The target is a TNase-like domain-containing protein, and the sequence here may be just one domain of it. Domains of this family share the fold of staphylococcal nuclease.

Target sequence: MYTYNAQIVDVYDGDTVTAIVDLGFHVQIEIKLRLLGINTPEINSTDSAKAKMARDYLRKLTLNQKVEIQTFKDKAEKYGRYLAIIYIKDQYGNKENVNQMMLNSGYAKEYL

The binder is a nanobody, a single antibody domain that reaches its target mainly through three loops, CDR1, CDR2 and CDR3. Residues are numbered sequentially along each chain, so binder positions don't follow antibody numbering schemes.

Starting binder: EVQLVESGGGLVQAGGSLRLSCVASGITLSTFLNAWYRQPPGNERDWVATIGRSSTKYADSVKGRFTVSRDNAKNTLYLQMNSLEPEDTATYYCWDFNYPIWGQGTLVTVSS

Folding the sequences together gives this model.
């Protein structure tokens, strides 16, 4: 498990984002991340209106923002996709867990 | 100061049992996700078990032998480890969904 500074550059749906991750030494990578512990409706499903609401909320919180991320190997993936928890700072400097905010909003459901 | 303090480790013979505890201070443990990880000597930290609001999940190597639980009133996460094997030898760490910190861990040594 590792912690990085990153910038969210795309939000595909309510649980999938693209980030530019700072690895230090002027090295950055662009990587797709799945939000750990949550699930949202698929954009192309029969529940697309709900999916778009979840996506738009996540965009409001994270898009084009500098964030801190915690990354994890996806235990279900043979070749390892990355899961992440995204942290943002509120106006008082307090760190806030975006994955938890998605759950609290009702747009996302628990997913182990 | 925010801390996660693991305890309950020790030396045990194969086939034995141990109960690990993780007490959080300075924060309240998440009511959503908590987990145990372990780091075998000379190896990377591996996932062991996760407890969510209504469900649990285990690594295949410990399924049926280990049980994760928590007591929110005591702000404590537990790992009951039964039928211990030498490959369970590791330093065990607890993890909280909202706070990306590691404690010192608790060493479990399983002798053959």
């Amino acid at each position: 498990m590792y912690t990085y500074n990153a910038q969210i550059v795309d939000v595909y749906d309510g649980d999938t984002v693209t980030a530019i991750v700072d690895l230090g030494f002027h090295v950055q990578i662009e990587i797709k991340l799945r939000l750990l512990g949550i699930n949202t409706p698929e954009i192309n499903s029969t529940d697309s209106a709900k999916a778009k609401m979840a996506r738009d909320y996540l965009r409001k919180l994270t898009l084009n923002q500098k964030v801190e991320i915690q990354t994890f190997k996806d235990k279900a993936e043979k070749y390892g996709r990355y899961l992440a928890i995204i942290y943002i700072k509120d106006q008082y400097g307090n760190k806030e867990n975006v994955n938890q905010m998605m759950l609290n909003s009702g747009y996302a459901k628990e997913y182990l | 100061e925010v801390q996660l303090v693991e305890s309950g480790g020790g030396l045990v013979q194969a086939g034995g049992s141990l109960r690990l505890s993780c007490v959080a201070s300075g924060i309240t443990l998440s009511t959503f996700l908590n987990a145990w990880y372990r780091q075998p000597p000379g190896n990377e930290r591996d996932w062991v078990a996760t407890i969510g609001r209504s469900s649990t999940k285990y690594a295949d190597s410990v399924k049926g032998r280990f049980t994760v639980s928590r007591d929110n009133a005591k702000n404590t996460l537990y790992l009951q480890m039964n039928s211990l094997e030498p490959e369970d030898t590791a330093t065990y760490y607890c993890w909280d969904f909202n706070y990306p910190i590691w404690g010192q861990g608790t060493l479990v040594t399983v002798s053959s």

The site on the target is a mixed surface. Greasy side chains (L36, F72, I85, L103, L112) lie among polar ones (Q70, N97, N99, Q100), with two charged residues, K73 and E110, in loops. In the starting pose, binder F97 in CDR3 covers L36, I85, N97, N99 and Q100, while W95 rests on F72 and I85. F32 in CDR1 meets G37, L103 and E110. In CDR2, K57 holds L112, and framework residue E44 forms a salt bridge with K73.

Every structure and every binding effect described here is computed; nothing has been measured. Each mutant is compared with the incumbent, the best design so far, which at first is the starting binder.

## Mutant 1: position 98

When you put N to D at position 98 into the binder, predicted affinity for the target falls sharply, and the incumbent stays. N98 sits in CDR3, where its side chain hydrogen-bonds to target N97. With D98 the model settles on no reliable pose, so there are no new contacts to read. The mutation swaps a neutral amide for a negative charge, and a likely reason is that this charge finds no positive partner beside N97.

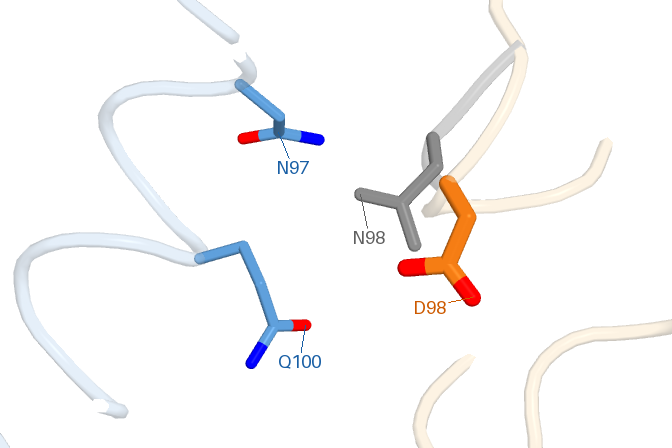
Binder position 98 mutated from N to D, with the old side chain in gray, the new one in orange and target residues N97 and Q100 in blue. These views use one predicted model apiece and draw its polar contacts as dashes; the description keeps to bonds found in a majority of the models.

## Mutant 2: positions 32, 53, 54 and 97

Predicted binding of the target by this binder after F to H at position 32, R to L at position 53, S to R at position 54 and F to L at position 97 deteriorates badly. The incumbent is kept. F32 and F97 are the two aromatic contacts described above, and R53 in CDR2 makes a backbone hydrogen bond to E110. S54 has no steady contact. No trustworthy pose emerges, so the damage can't be assigned to one mutation. Losing two aromatic side chains at once may well contribute.

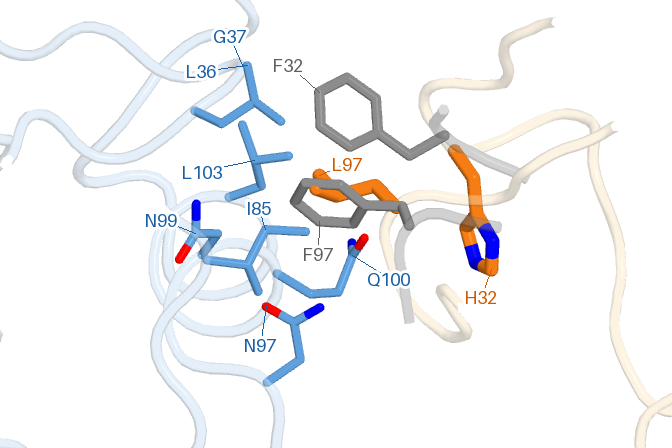
F to L at position 97 and F to H at position 32, with target residues L36, G37, I85, N97, N99, Q100 and L103.

## Mutant 3: positions 98 and 99

On the matter of N to S at position 98 with Y to F at position 99, binding is predicted to be about the same, and the incumbent stands. S98 trades the hydrogen bond to N97 for one to Q100. Y99, also in CDR3, only brushes target Y87, and F99 has no steady contact. F97 also loses its backbone hydrogen bond to Y87. The likely reading is that a small, neutral, polar side chain at 98 can find a partner on either neighbor.

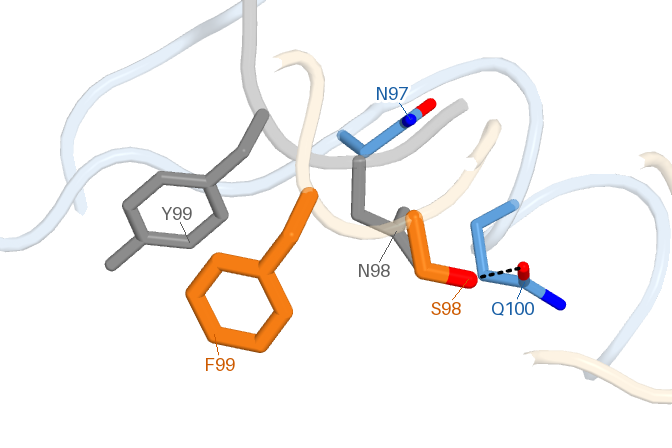
N to S at position 98 and Y to F at position 99, with target residues N97 and Q100.

## Mutant 4: positions 32, 53, 55 and 97

Against the target, the variant with F to M at position 32, R to K at position 53, S to R at position 55 and F to P at position 97 is predicted to perform far worse than the incumbent, which remains. S55, in CDR2, lies loosely near E110 and L112. Again the pose is unreliable and the four effects can't be separated. One plausible factor is proline at 97: its backbone has no N–H to offer, and the backbone of F97 hydrogen-bonds to Y87 and N97.

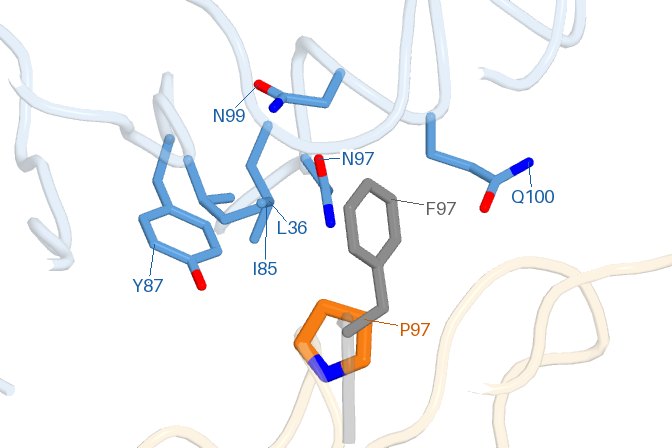
F to P at position 97, with target residues L36, I85, Y87, N97, N99 and Q100.

## Mutant 5: position 30

Here's what S to A at position 30 does to this binder: it leaves predicted affinity roughly unchanged, so the incumbent holds its place. S30 is in CDR1, at the fringe of the interface near Q100, and A30 makes no steady contact. Elsewhere N98 gains a hydrogen bond to Q100, while F97 loses its backbone bond to Y87. The simplest inference is that a side chain with so little contact has little to lose.

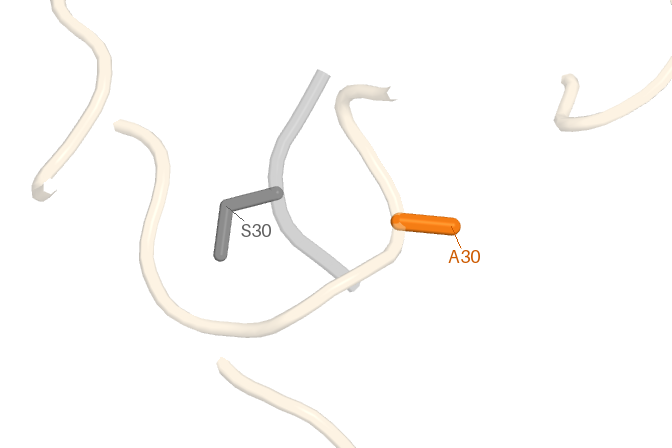
S to A at position 30, with the old binder laid onto the new pose and no target residue close enough to be drawn.

## Mutant 6: positions 32 and 100

When you put F to Y at position 32 and P to R at position 100 into the binder, predicted affinity for the target rises, and this mutant becomes the incumbent. Y32 now lies against I85, N97, N99, Q100 and L103, and its side chain hydrogen-bonds to N99 and to the backbone of L36. At 100, in CDR3, P touched Q70 and Y87. R100 keeps both and adds a salt bridge with E68, though it sits near the like charge of K95. There are costs: W95 lets go of F72 and I85. The new polar and charged contacts may explain the gain, but this pair doesn't show which mutation matters.

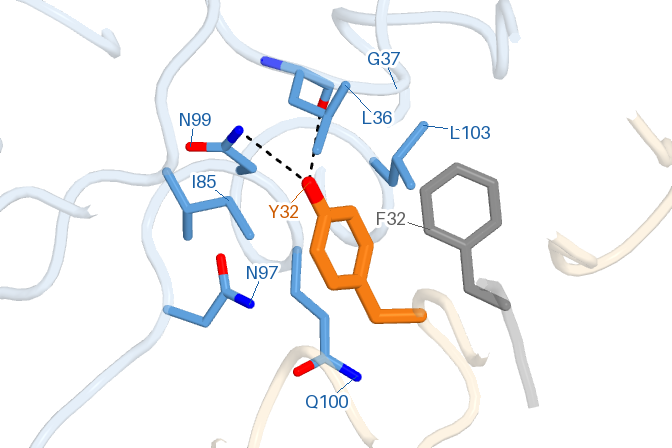
F to Y at position 32, with target residues L36, G37, I85, N97, N99, Q100 and L103.

## Mutant 7: position 32

Predicted binding of the target by this binder after Y to F at position 32 improves, and the mutant becomes the incumbent. F32 keeps all five neighbors of Y32 but gives up both hydrogen bonds. Perhaps burying the tyrosine hydroxyl costs more than those bonds return. The result also clarifies the previous step: this binder differs from the starting one only by R100, so P to R at position 100 is predicted to help without any tyrosine at 32.

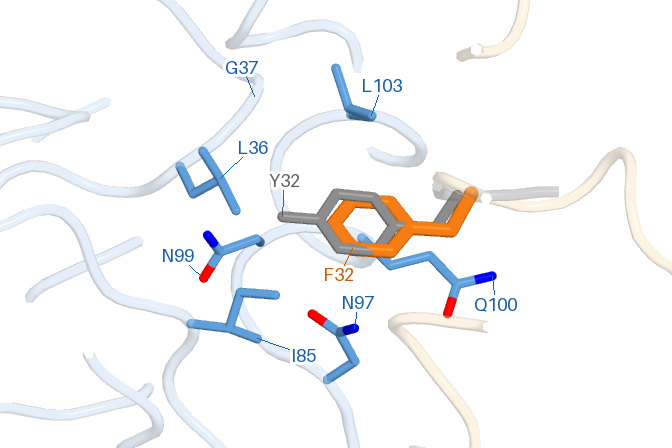
Y to F at position 32, with target residues L36, G37, I85, N97, N99, Q100 and L103.

## Mutant 8: positions 30, 97, 99 and 100

On the matter of S to G at position 30, F to G at position 97, Y to M at position 99 and R to Q at position 100, binding is predicted to improve, and the combination is carried forward. Positions 30 and 99 have no steady contact before or after. G97 drops the phenylalanine's contacts with L36, F72 and I85 but keeps the backbone hydrogen bond to Y87. Q100 gives up the salt bridge with E68, hydrogen-bonds to T3 and K95, and touches Q70 and Y87. W95 regains F72 and I85. Replacing a positive charge near K95 with a neutral amide may help, but the four mutations came together and none can be credited alone.

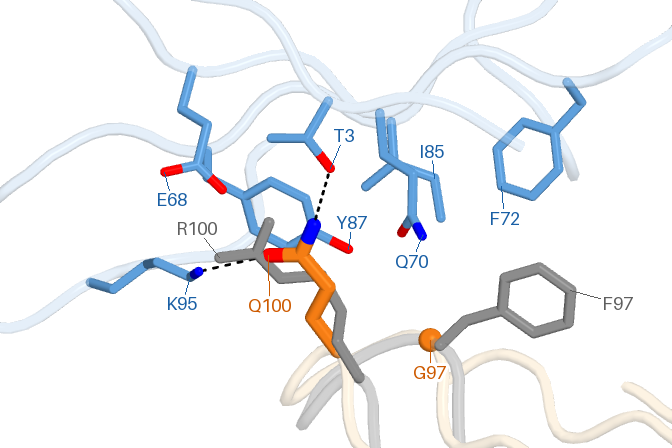
R to Q at position 100 and F to G at position 97, with target residues T3, E68, Q70, F72, I85, Y87 and K95.

## Mutant 9: positions 31 and 54

Against the target, the variant with T to G at position 31 and S to T at position 54 is predicted to perform on par with the incumbent, which stays. G31, in CDR1, keeps the backbone hydrogen bond to Q100 but loses the one from the side chain. T54 keeps both of serine's hydrogen bonds to E110, from backbone and side chain. That fits the chemistry, since serine and threonine both carry a hydroxyl.

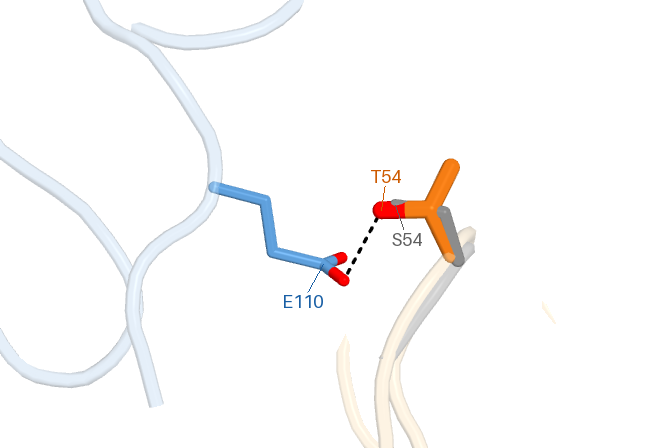
S to T at position 54, with target residue E110.

## Mutant 10: positions 54 and 98

Here's what S to L at position 54 and N to F at position 98 do to this binder: they lower its predicted affinity, and the incumbent is retained. L54 keeps the backbone bond to E110 but has no side-chain hydrogen bond to offer it. F98 lies against N97 and Q100, with a backbone bond to N97, and T31 loses both hydrogen bonds to Q100. Greasy side chains facing polar and charged neighbors are a likely cause, though the two mutations aren't separated.

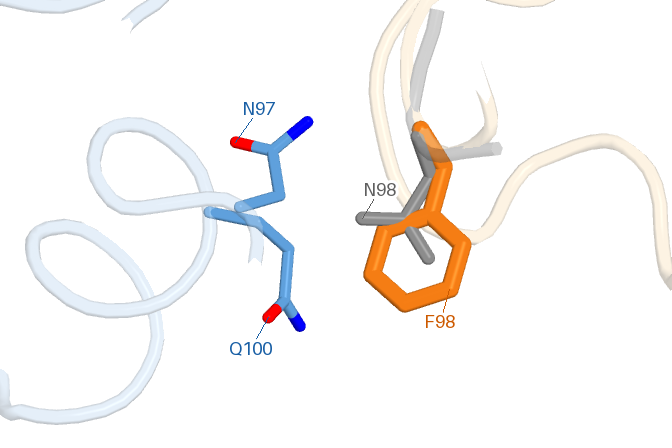
N to F at position 98, with target residues N97 and Q100.

## Mutant 11: positions 33 and 97

When you put L to I at position 33 and G to Y at position 97 into the binder, predicted affinity for the target falls steeply. The incumbent is unchanged. L33, in CDR1, rests on L36 and L112, and G97 offers its backbone to Y87. The model gives no dependable pose. Bulk at 97 is a tempting explanation, but the starting binder carried phenylalanine there, so the contacts leave this result unexplained.

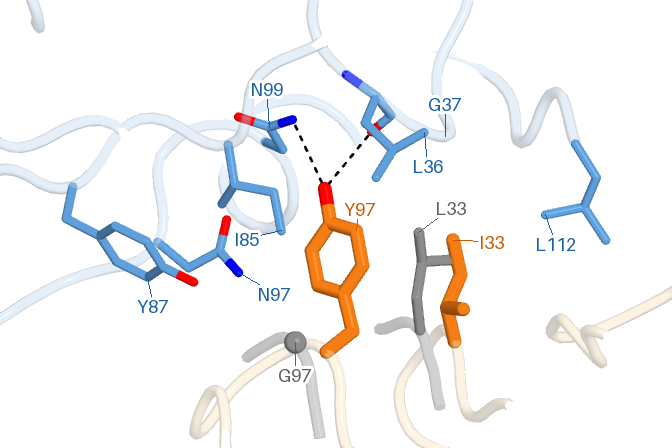
G to Y at position 97 and L to I at position 33, with target residues L36, G37, I85, Y87, N97, N99 and L112.

## Mutant 12: positions 32 and 97

Predicted binding of the target by this binder after F to A at position 32 and G to D at position 97 deteriorates severely, and the incumbent remains. F32 spans I85, N97, N99, Q100 and L103, and alanine is too small to cover that area. D97 adds a negative charge as well. No reliable pose results, so how much each contributes is unknown.

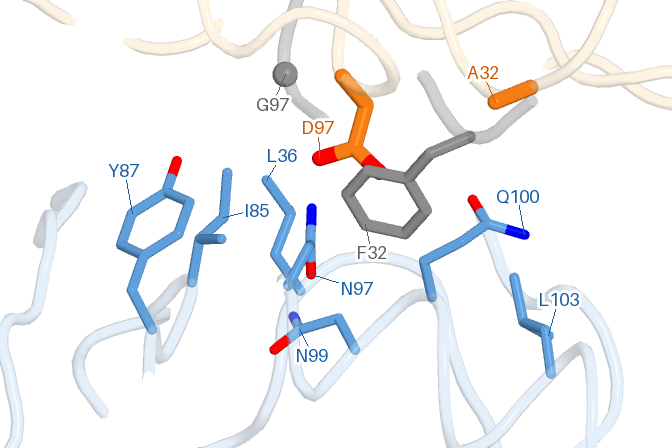
F to A at position 32 and G to D at position 97, with target residues L36, I85, Y87, N97, N99, Q100 and L103.

## Mutant 13: positions 32, 54, 55 and 57

On the matter of F to W at position 32, S to E at position 54, S to R at position 55 and K to R at position 57, binding is predicted to suffer heavily. The incumbent stays. This pose can be read. W32 loses L103, and E54 and R55 each lose a side-chain hydrogen bond to E110, while R57 keeps lysine's contacts with L112. A likely contributor is E54, which sets a negative charge near the negative E110, but the mutations arrive together.

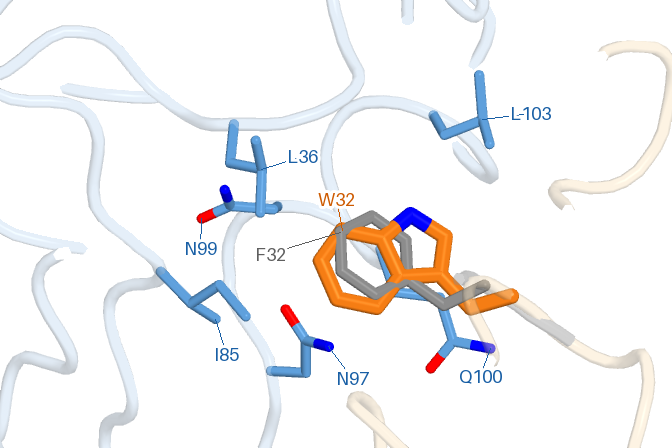
F to W at position 32, with target residues L36, I85, N97, N99, Q100 and L103.

## Mutant 14: positions 31, 57, 98 and 100

Against the target, the variant with T to R at position 31, K to Y at position 57, N to T at position 98 and Q to N at position 100 is predicted to perform far worse than the incumbent, which is kept. The binder sits differently on the target. R31 and T98 have no steady contact, Y57 touches K50 and Y107, and N100 reaches E96, M101 and N104. Since the whole pose moves, the contacts don't reveal which mutation is responsible.

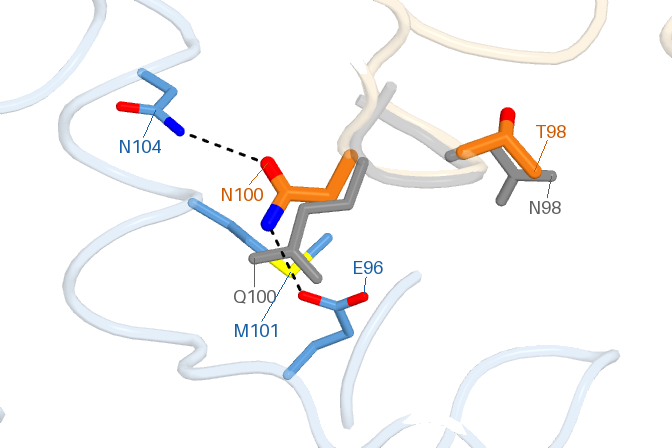
Q to N at position 100 and N to T at position 98, with the old binder laid onto the new pose and target residues E96, M101 and N104.

## Mutant 15: positions 52 and 57

Here's what G to H at position 52 and K to Y at position 57 do to this binder: they lower predicted affinity drastically, so the incumbent remains. G52, in CDR2, lies close to E110 and L112. The K57 side chain hydrogen-bonds to the backbone of L112 and lies along that residue. The pose is unreliable. Added bulk at 52 may crowd this spot, but the pair can't be split.

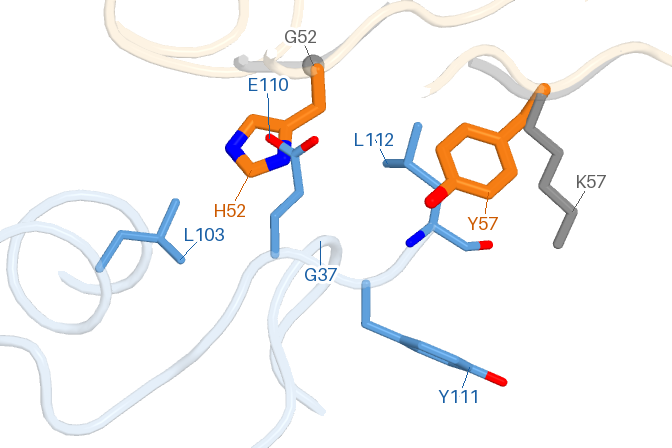
K to Y at position 57 and G to H at position 52, with the variant laid onto the earlier design's pose and target residues G37, L103, E110, Y111 and L112.

## Mutant 16: position 32

When you put F to W at position 32 into the binder, predicted affinity for the target falls, and the incumbent stands. W32 still covers I85, N97, N99 and Q100 but loses L103. The T31 side chain gives up its hydrogen bond to Q100 as N98 gains one. Tryptophan's larger ring system probably fits this pocket less well. Alone, the mutation is predicted to cost less than the four-mutation set that included it.

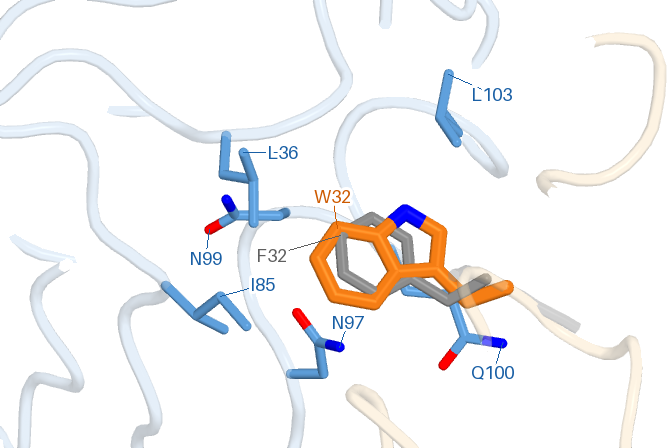
F to W at position 32, with target residues L36, I85, N97, N99, Q100 and L103.

## Mutant 17: position 98

Predicted binding of the target by this binder after N to T at position 98 remains comparable, and the incumbent is not replaced. The side-chain hydrogen bond to N97 gives way to one from the backbone of T98. Threonine is neutral, polar and modest in size, which probably explains why it is tolerated.

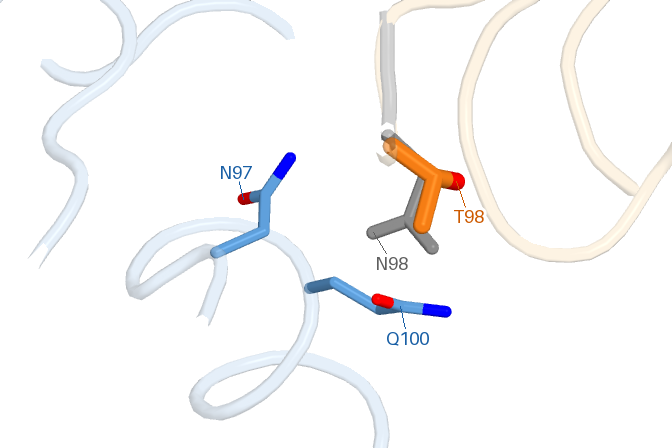
N to T at position 98, with target residues N97 and Q100.

## The best design and what this target wants

The best design is mutant 8, predicted to bind far better than the starting binder. It differs from that binder by G30, G97, M99 and Q100.

Final sequence: EVQLVESGGGLVQAGGSLRLSCVASGITLGTFLNAWYRQPPGNERDWVATIGRSSTKYADSVKGRFTVSRDNAKNTLYLQMNSLEPEDTATYYCWDGNMQIWGQGTLVTVSS

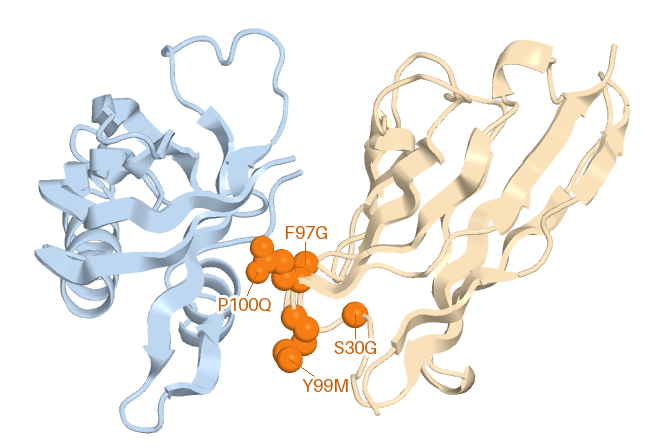
The whole final complex, with the target in pale blue, the binder in pale orange and the side chains that differ from the start as orange spheres.

In CDR1, the predictions favor phenylalanine at 32, lying across I85, N97, N99, Q100 and L103. Tyrosine and tryptophan each rank below it in direct comparisons, and histidine, methionine and alanine appear only in combinations that fare far worse. Leucine at 33 suits L36 and L112.

In CDR3, position 98 favors a small or medium neutral polar residue: N, S and T come out alike, while D is strongly disfavored. Position 100 should engage Q70 and Y87 and suit its charged surroundings. Arginine improves on proline, and glutamine, which bonds to T3 and K95, belongs to the best design, though its own share is unproven. Glycine at 97 works there through its backbone bond to Y87.

In CDR2, small hydroxyl side chains at 54 and 55 suit E110. Leucine, glutamate or arginine at 54, and arginine at 55, occur only in losing combinations. K57 holds L112; tyrosine there appears in two steep predicted losses, never alone. W95 against F72 and I85, and E44 paired with K73, were never mutated, so they are sensible to keep but untested.

Overall, the predictions favor one well-sized aromatic in the greasy pocket, neutral polar groups facing the amides, and small hydroxyls beside E110. They advise against a negative charge at 98 and caution against bulky or charged replacements in CDR2.